# Editing a minibinder against a DUF4145 domain-containing protein

The target is a DUF4145 domain-containing protein from Alphaproteobacteria.

Target sequence: MPLAIAAPKYFSDAPDFEYVCPECNVGFLVPDQNTFNKIEPTHSAAAHGHEAFDPDWIEYRFSVMCVCNKHDCGEVAFVSGKGSVDQRYGYDGHPEYYEHFIIKSFVPSPHLCYIPPETPDDVERQLKKSFSLYWVEVSAAANALRASLEALLDELKVPAQQKSKKGDTIRMSLHRRLDAWSDTHKDHAELCYSLKEVGNLGSHGETVKAKHYLAALEIYSYVLKQLFENDAQKMKELAKSIQEEIKPKKG

Starting binder: GAEELMEKMYSILSDEEAEELTEYLRQYGIVVNAPPEVRAILKKLLPEMPTEELKALMKIIASM

Predicted starting complex, target first:
């Protein structure tokens, strides 16, 4: 399955993104073009006079309001960040300038993966925190994703403490908790080691790539679906099992 | 009920559109940045149903 979750932190020239509304989950947060502001701060404008000036020195700050297009929802989000002028080649091979904007804040954040309705409150809370941090700093988002996984293991009663060789009670690492969980949920635990690795990078100040964070979210959402929305699947497996048991045996 | 919501959906969407929406929702649920084709399909439904009915419909489809 290709990664279908895409949440680019950027846009060119004008805000054209349409993210699913986090309030109603059926409408879209649509940027209101009348509220799109871009402003060049004084220090950037002053650089225009420099004899070596190039348009790629230009800095912008921007804001835009988004409104849910489901009229009986009406949720509002504020988006802000920075911009610059960059260069690309048109169809004729000649360079052209365009404006490039990077989102640094999106409040409230769209959900960056599906959250099953029966997901425990603490798991969901940490996951929504992770979504909000994605726009600000992906490494922080990855660390909050790890916190969501720790909350999941707490909900599932996976041990968080063990005895040291001296008999002291010490906190188990996430890796050891996943090992313990793998004794009964091998496939789920194996998937979650990747989430642990992405989260570890974030907590140690390493650069976390957006694509790896989003892939980890897709994996996590799949695990949450299996744990909290799998009743229909369980019934299907039971029905299939019954059919196999009563099916005449054939070569 | 669920059957009434499904009938309403099919009165608005073609069979191909309904199948595409169903496949996406089964796999991903409702996510932040659905493909343009899925967004276009959802936009056809937005003016035709109250939010709570549309949420119920999406949940029914995702569980199929």
């Amino acid at each position: 399955m290709p990664l279908a979750i895409a949440a680019p932190k950027y846009f060119s020239d004008a805000p054209d993104f349409e993210y699913v509304c986090p309030e109603c989950n059926v409408g879209f947060l649509v940027p209101d073009q009348n509220t799109f502001n871009k402003i060049e701060p004084t220090h950037s404008a002053a650089a225009h006079g420099h004899e070596a000036f190039d348009p790629d020195w230009i800095e912008y700050r921007f804001s835009v309001m988004c409104v849910c297009n489901k009229h009986d929802c009406g949720e509002v989000a504020f988006v802000s960040g920075k911009g610059s002028v960059d260069q690309r080649y048109g169809y004729d091979g000649h360079p052209e300038y365009y404006e490039h904007f990077i989102i640094k804040s999106f409040v409230p954040s769209p959900h960056l993966c599906y959250i099953p309705p029966e997901t425990p409150d603490d798991v969901e809370r940490q996951l929504k925190k992770s979504f909000s941090l994605y726009w600000v700093e992906v490494s922080a988002a990855a660390n909050a994703l790890r916190a969501s996984l720790e909350a999941l293991l707490d909900e599932l009663k996976v041990p968080a403490q063990q005895k040291s060789k001296k008999g002291d009670t010490i906190r188990m690492s996430l890796h050891r908790r996943l090992d313990a969980w793998s004794d009964t949920h091998k496939d789920h635990a194996e998937l979650c080691y990747s989430l642990k690795e992405v989260g570890n990078l974030g907590s140690h100040g390493e650069t976390v790539k957006a694509k790896h964070y989003l892939a980890a979210l897709e994996i996590y959402s799949y695990v949450l679906k299996q744990l909290f929305e799998n009743d229909a699947q369980k019934m299907k497996e039971l029905a299939k099992s019954i059919q196999e048991e009563i099916k005449p045996k054939k070569g | 009920g669920a059957e009434e919501l499904m009938e309403k959906m099919y009165s608005i969407l073609s069979d191909e559109e309904a199948e595409e929406l169903t496949e996406y929702l089964r796999q991903y649920g409702i996510v932040v940045n659905a493909p343009p084709e899925v967004r276009a399909i959802l936009k056809k439904l937005l003016p035709e149903m109250p939010t709570e009915e549309l949420k119920a419909l999406m949940k029914i489809i995702a569980s199929m």

All structures and binding changes described here are computed predictions, not laboratory measurements.

## 1. V32F/T51H

V32F/T51H is evaluated against the starting binder, the first template, and the predicted effect on binding is unfavorable. In the template, loop residue Val32 forms a backbone hydrogen bond with target Val20 and rests against target Pro110, His111 and Leu112. Binder Thr51, in helix 4, hydrogen-bonds to target Asp72 through both backbone and side chain. The variant cannot be placed reliably, so crowding by the larger side chains is only a possible explanation. The template stays.

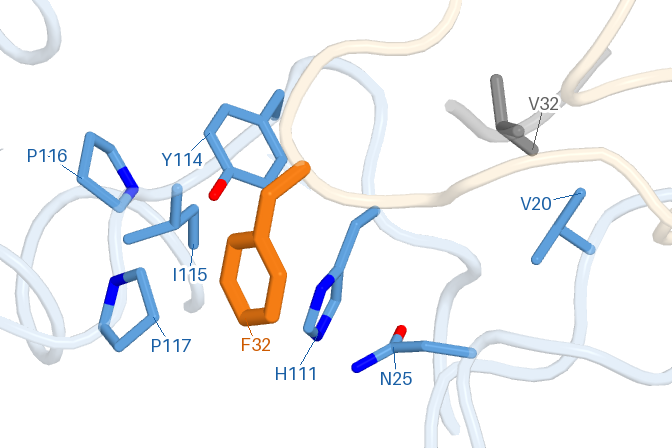
V32F laid onto the template's pose near target Val20, His111 and Tyr114, with the old side chain gray, the new one orange and target residues blue. The close-ups each come from a single predicted structure, whose polar contacts are dashed; some don't hold up in repeat predictions, and the text doesn't count them.

## 2. V32M/T51V

Modelling suggests that V32M/T51V hinders recognition of the target. Methionine lengthens the binder's loop side chain, while valine keeps threonine's shape but lacks the hydroxyl that bonds to target Asp72. Losing that bond may matter, but no dependable pose emerges and the two effects cannot be separated. Neither edit is kept.

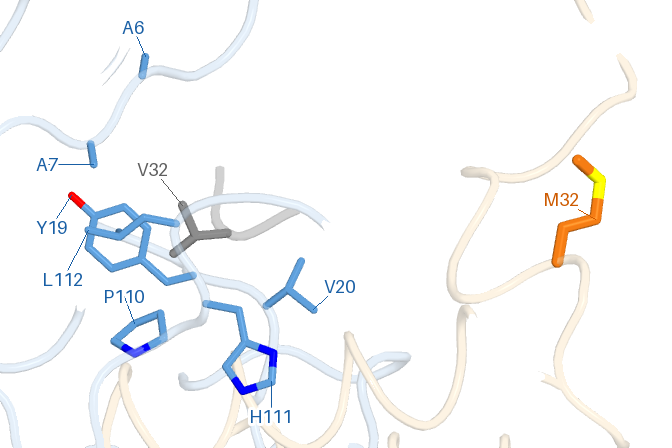
V32M laid onto the template's pose near target Val20, Pro110, His111 and Leu112.

## 3. I30D/L46I

For I30D/L46I, predicted affinity is up. In the binder's loop, Ile30 touches target Asn25, whereas Asp30 lies against target Tyr114 and forms a salt bridge with target Lys225. That lysine also gains a hydrogen bond to the backbone of binder Tyr28. In helix 3, Ile46 retains leucine's contacts with target Phe28 and Lys70 and exchanges Gly27 for Asn69.

Binder Asn33 loses its hydrogen bond to target Ala6, and binder Arg39 its salt bridge to target Glu18. The new interactions plausibly outweigh these losses, though neither edit can take sole credit. This variant becomes the template.

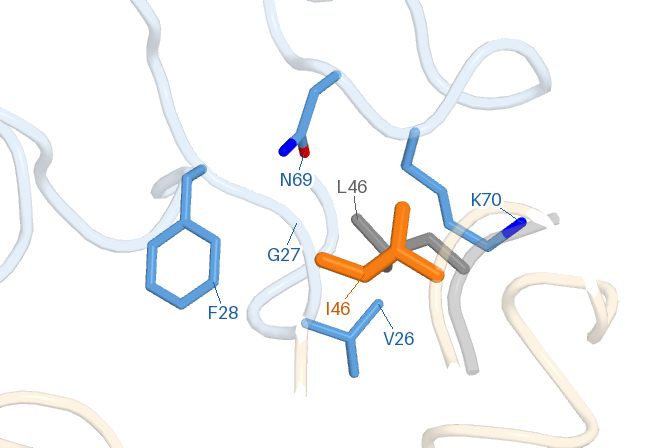
L46I beside target Gly27, Phe28, Asn69 and Lys70.

## 4. I46W/T51R

As far as predicted binding goes, I46W/T51R is severely detrimental. Binder Ile46 and Thr51 both sit against target Lys70, and their backbones bond to target Lys70 and Asp72, respectively. Such a close approach may leave little room for tryptophan and arginine together, although there is no trustworthy pose to confirm it. The template is unchanged.

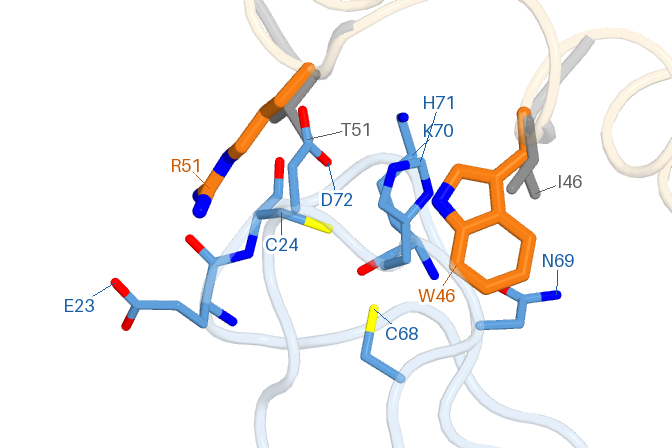
I46W/T51R laid onto the template's pose near target Cys24, Asn69, Lys70 and Asp72.

## 5. L42Y

With L42Y, computed binding goes up. Leu42, in the binder's helix 3, contacts target Phe28. Tyrosine keeps that contact, reaches target Val26 and hydrogen-bonds to its backbone. A ring tipped with a hydroxyl seems well suited to a loop offering both nonpolar side chains and an available backbone group.

Binder Val31, Val32 and Thr51 also gain contacts with target Phe28, Val20 and Val26, respectively, while binder Met58 loses touch with Val26. The edit is carried forward.

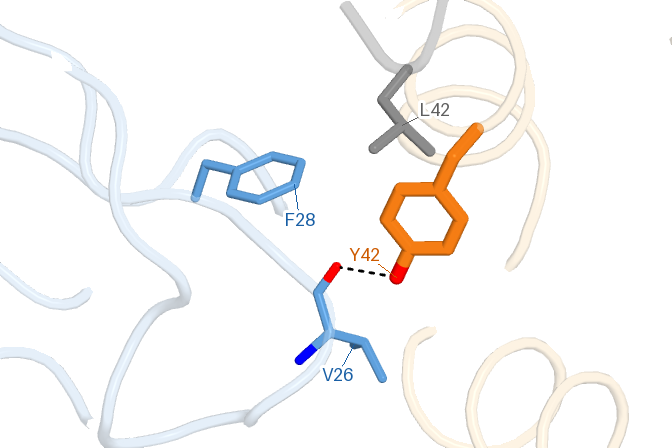
L42Y beside target Val26 and Phe28.

## 6. Y42V/I46L

The verdict on Y42V/I46L is a predicted loss. Binder Val42 still touches target Phe28 but gives up both the packing and the hydrogen bond at target Val26. Binder Leu46 returns to its original contacts, and the three neighboring contacts that arrived with tyrosine disappear. Binder Arg39 regains its salt bridge to target Glu18, apparently without compensating. The shorter side chain at 42 is a likely contributor, though it is not tested alone. Both edits are dropped.

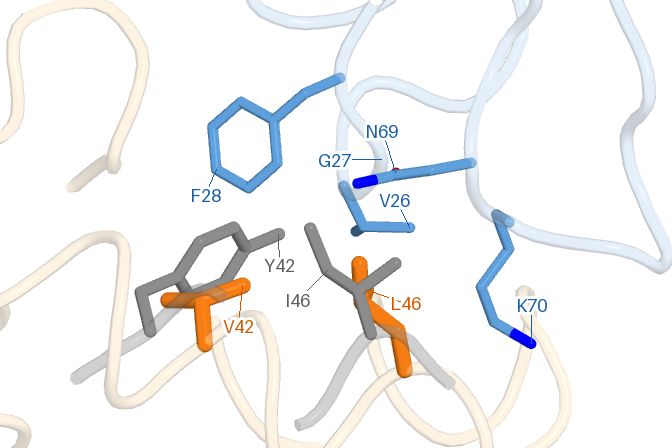
Y42V/I46L beside target Val26, Phe28 and Lys70.

## 7. K55M

K55M is evaluated next, and the computed effect on binding is unfavorable. Lys55, in the binder's helix 4, lies against target Cys24 and Val26, whereas methionine reaches only Val26. The backbone hydrogen bond from binder Thr51 to target Asp72 also goes, suggesting that lysine helps seat this end of the helix. The template keeps Lys55.

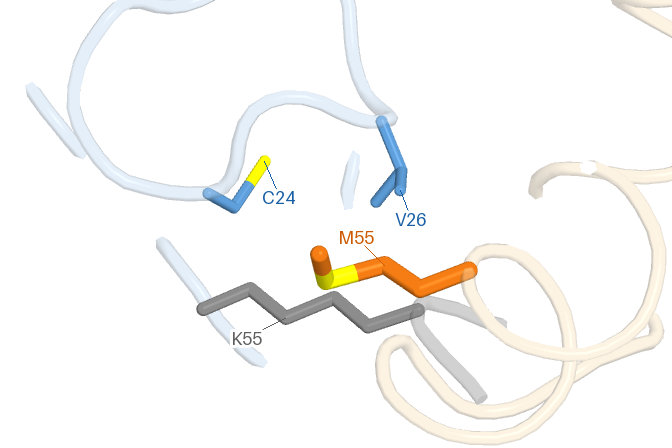
K55M beside target Cys24 and Val26.

## 8. A2K/K43W

The model suggests that A2K/K43W impairs recognition of the target. In the binder's helix 1, Ala2 touches target Ile242, but lysine finds no lasting partner. In helix 3, Lys43 pairs with target Glu18 and leans on target Phe28. Tryptophan touches both, plus target Val30, but cannot form the salt bridge. Extra surface may be a poor substitute for that charge pair, although A2K could share the blame. The template stands.

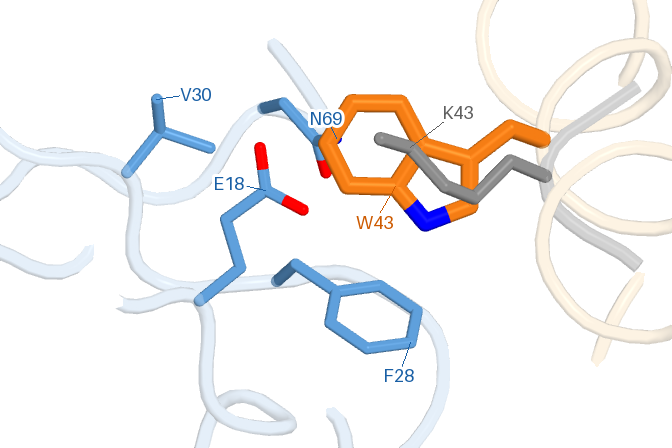
K43W beside target Glu18, Phe28 and Val30.

## 9. D30F/I46E

Predicted affinity is down for D30F/I46E. Binder Phe30 contacts target Val20 and Tyr114 but forfeits the salt bridge to target Lys225. Binder Glu46 gains a salt bridge with target Lys70 while losing isoleucine's contacts with target Phe28 and Asn69. The pose shifts, and binder Val31 and Arg39 also leave Phe28. Uncovering this ring may cost more than the new charge pair returns, but either edit could be responsible. Neither is retained.

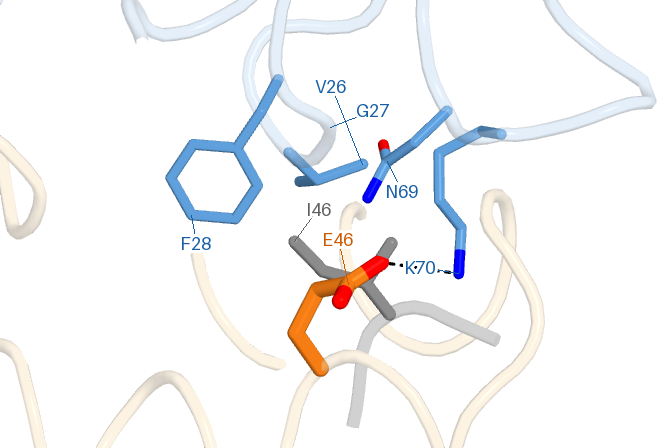
I46E beside target Phe28, Asn69 and Lys70.

## 10. T51Y/S63V

For modelled binding, T51Y/S63V is detrimental. Both edits lie in the binder's helix 4. Tyr51 spreads over target Cys24, Lys70, Asp72 and Cys73 and keeps the backbone bond to Asp72, but loses threonine's side-chain bond and its contact with target Val26. Val63 only grazes target Met235, which Ser63 contacts. Both polar links to target Lys225 also vanish, so the lost polar interactions may outweigh the wider packing. The template stays.

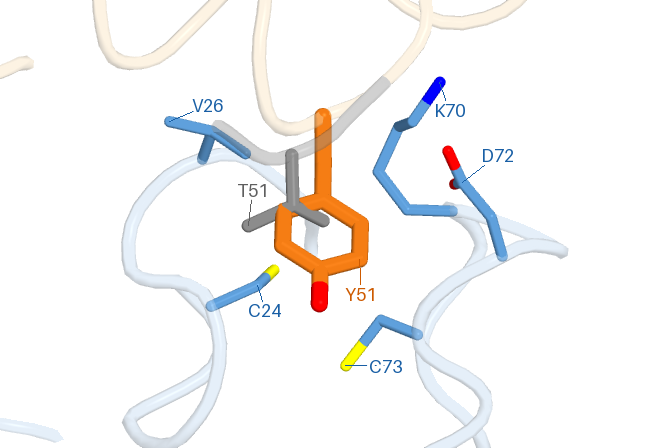
T51Y beside target Cys24, Lys70, Asp72 and Cys73.

## 11. Y28W/N33L

With Y28W/N33L, predicted binding falls sharply. In the template's loop, Tyr28 bonds to target Lys225 through its backbone, and Asn33 merely brushes target Ile5 and Glu218. The variant has no reliable placement, and these sparse contacts do not explain so large a loss. Both edits are discarded.

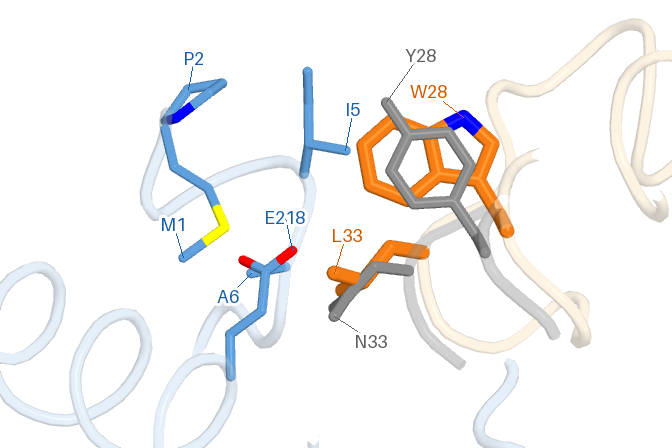
Y28W/N33L with target Met1, Ile5, Ala6 and Glu218.

## 12. D30I

The computed verdict on D30I is a loss. Isoleucine preserves the binder loop's contact with target Tyr114 but cannot pair with target Lys225. No other contact changes, which suggests that aspartate's charge is useful in this template. Asp30 remains.

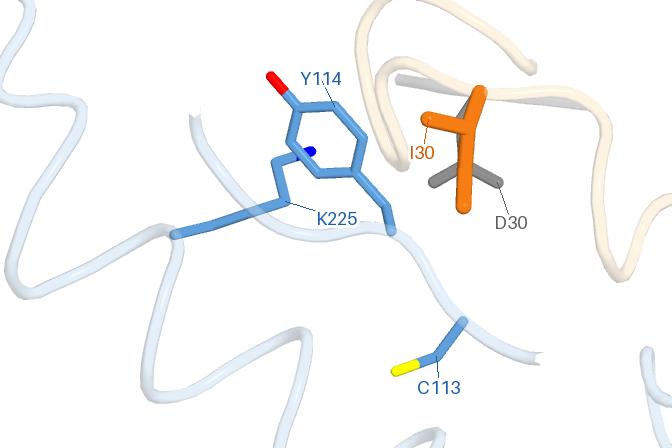
D30I beside target Cys113, Tyr114 and Lys225.

## 13. V32W

V32W is evaluated for its effect on binding, and the prediction is about neutral. Binder Val32 now touches target Val20 and Cys113. Tryptophan adds target Asn25, His111, Leu112 and Tyr114, with a hydrogen bond to the His111 backbone. Elsewhere, binder Asn33 gains target Leu3 and binder Val31 loses target Phe28. The contacts do not explain why this broader footprint brings no clear benefit. The edit is not adopted.

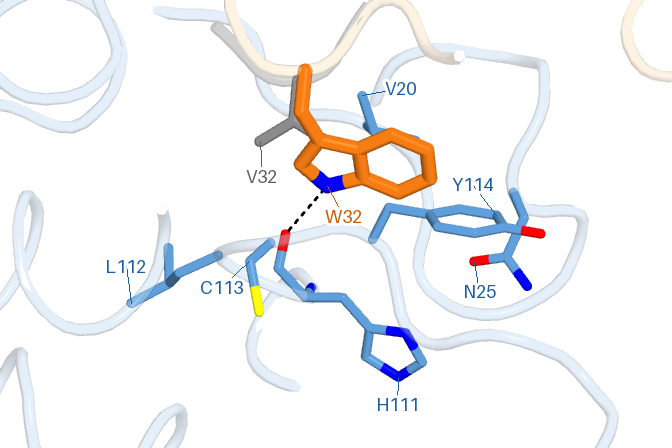
V32W beside target Val20, Asn25 and His111 through Tyr114.

## 14. E3I/Y42F

Modelling suggests that E3I/Y42F greatly hinders recognition of the target. In the binder's helix 1, Glu3 sits against the like-charged target Glu245, while isoleucine makes no persistent contact. Binder Phe42 still covers target Val26 and Phe28 but has no hydroxyl for the Val26 backbone. Binder Val31 and Lys55 also lose their contacts with Phe28 and Val26, respectively.

Since relieving charge repulsion would ordinarily help, the missing hydroxyl is the likelier cause, though the pairing leaves this unproven. The template is unchanged.

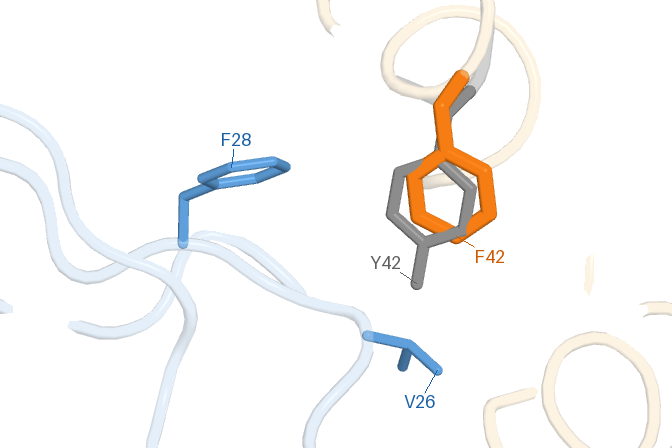
Y42F beside target Val26 and Phe28.

## 15. V32I/L54V

Expected affinity is up for V32I/L54V. Binder Ile32 keeps valine's contacts with target Val20 and Cys113 and extends to target Leu112 and Tyr114. In helix 4, the smaller Val54 still meets target Val26, as leucine does. Binder Val31 loses target Phe28. A modest extension at 32 may improve the fit between the target's loops, but tryptophan has shown that added contacts alone are insufficient, and L54V may contribute. Both edits enter the template.

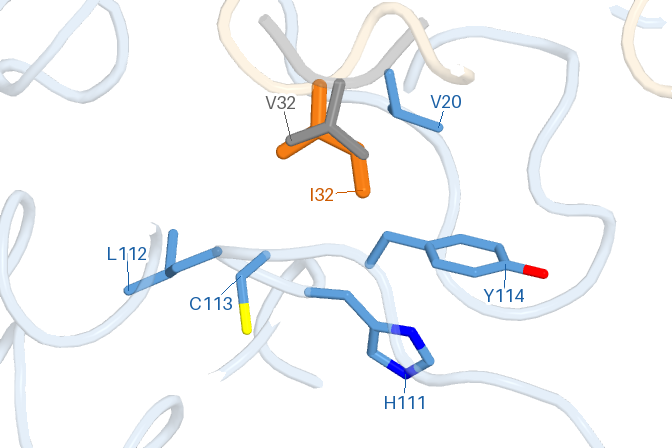
V32I beside target Val20, Leu112, Cys113 and Tyr114.

## 16. G29P/V31M

As far as predicted binding goes, G29P/V31M is beneficial. In the binder's loop, Gly29 has no stable partner, whereas proline rests against target Tyr114. Met31 only skims target Val20 and Phe28, much as valine skims Val20. The pose shifts: binder Ile32 trades target Tyr114 for His111, and binder Ile46 gains target Val26.

The links from binder Tyr28 and Asp30 to target Lys225 are lost, so they appear dispensable in this arrangement. Proline may compensate by adding packing and stiffening the loop, though its effect is not isolated. Both edits are kept.

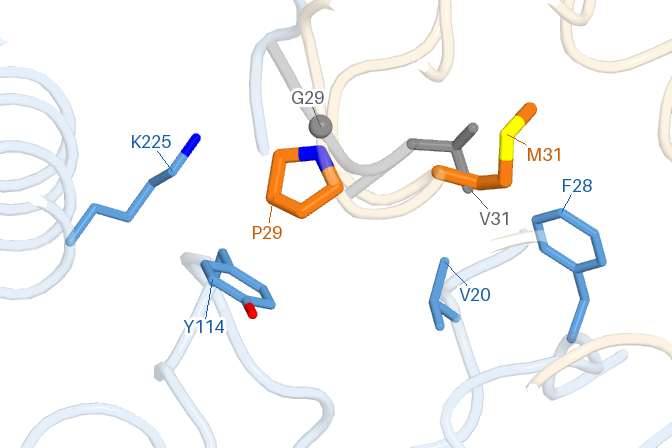
G29P/V31M with target Val20, Phe28, Tyr114 and Lys225.

## What the predictions favor

The best design is variant 16, which carries G29P/I30D/V31M/V32I/L42Y/L46I/L54V. Its interface is modelled with confidence, and it is predicted to bind far better than the starting binder.

Final binder: GAEELMEKMYSILSDEEAEELTEYLRQYPDMINAPPEVRAIYKKLIPEMPTEEVKALMKIIASM

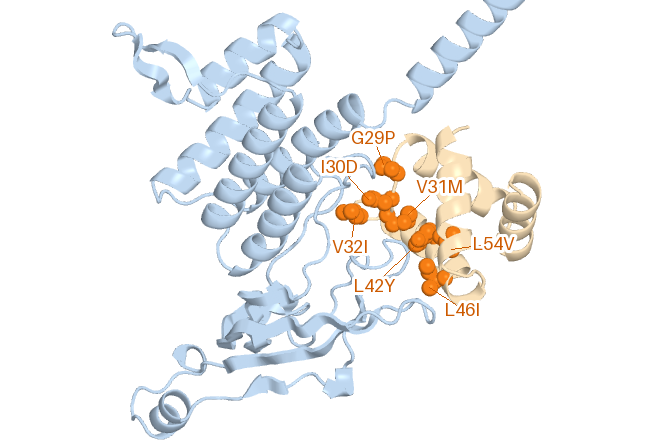
The whole final complex, with the target pale blue, the binder pale orange and side chains that differ from the start as orange spheres.

The predictions favor a binder that covers target Val26 and Phe28 and makes well-placed polar bonds around them. Binder Tyr42 has the clearest support, supplying both a ring and a bond to the target's backbone. Nearby, the favored binder has compact nonpolar side chains at 46 and 54, Arg39 against target Phe28, Lys43 paired with target Glu18, and Lys55 against target Val26. The backbones of binder Ile46 and Met49 bond to target Lys70, and the small, polar Thr51 bonds to target Asp72.

In the binder's loop, the preferred combination places Pro29 and Asp30 against target Tyr114, and Ile32 between target Val20 and His111 through Cys113. Aspartate outperforms isoleucine at 30, although its salt bridge does not survive in the final pose.

The predictions discourage replacing binder Lys55 with methionine. On the weaker evidence of paired edits, they also discourage removing the Tyr42 hydroxyl, replacing Thr51 or Lys43, placing a bulky or charged residue at 46, and combining Trp28 with Leu33. Large aromatic side chains at 32, 43 and 51 can touch more of the target, yet no variant carrying one improves predicted binding.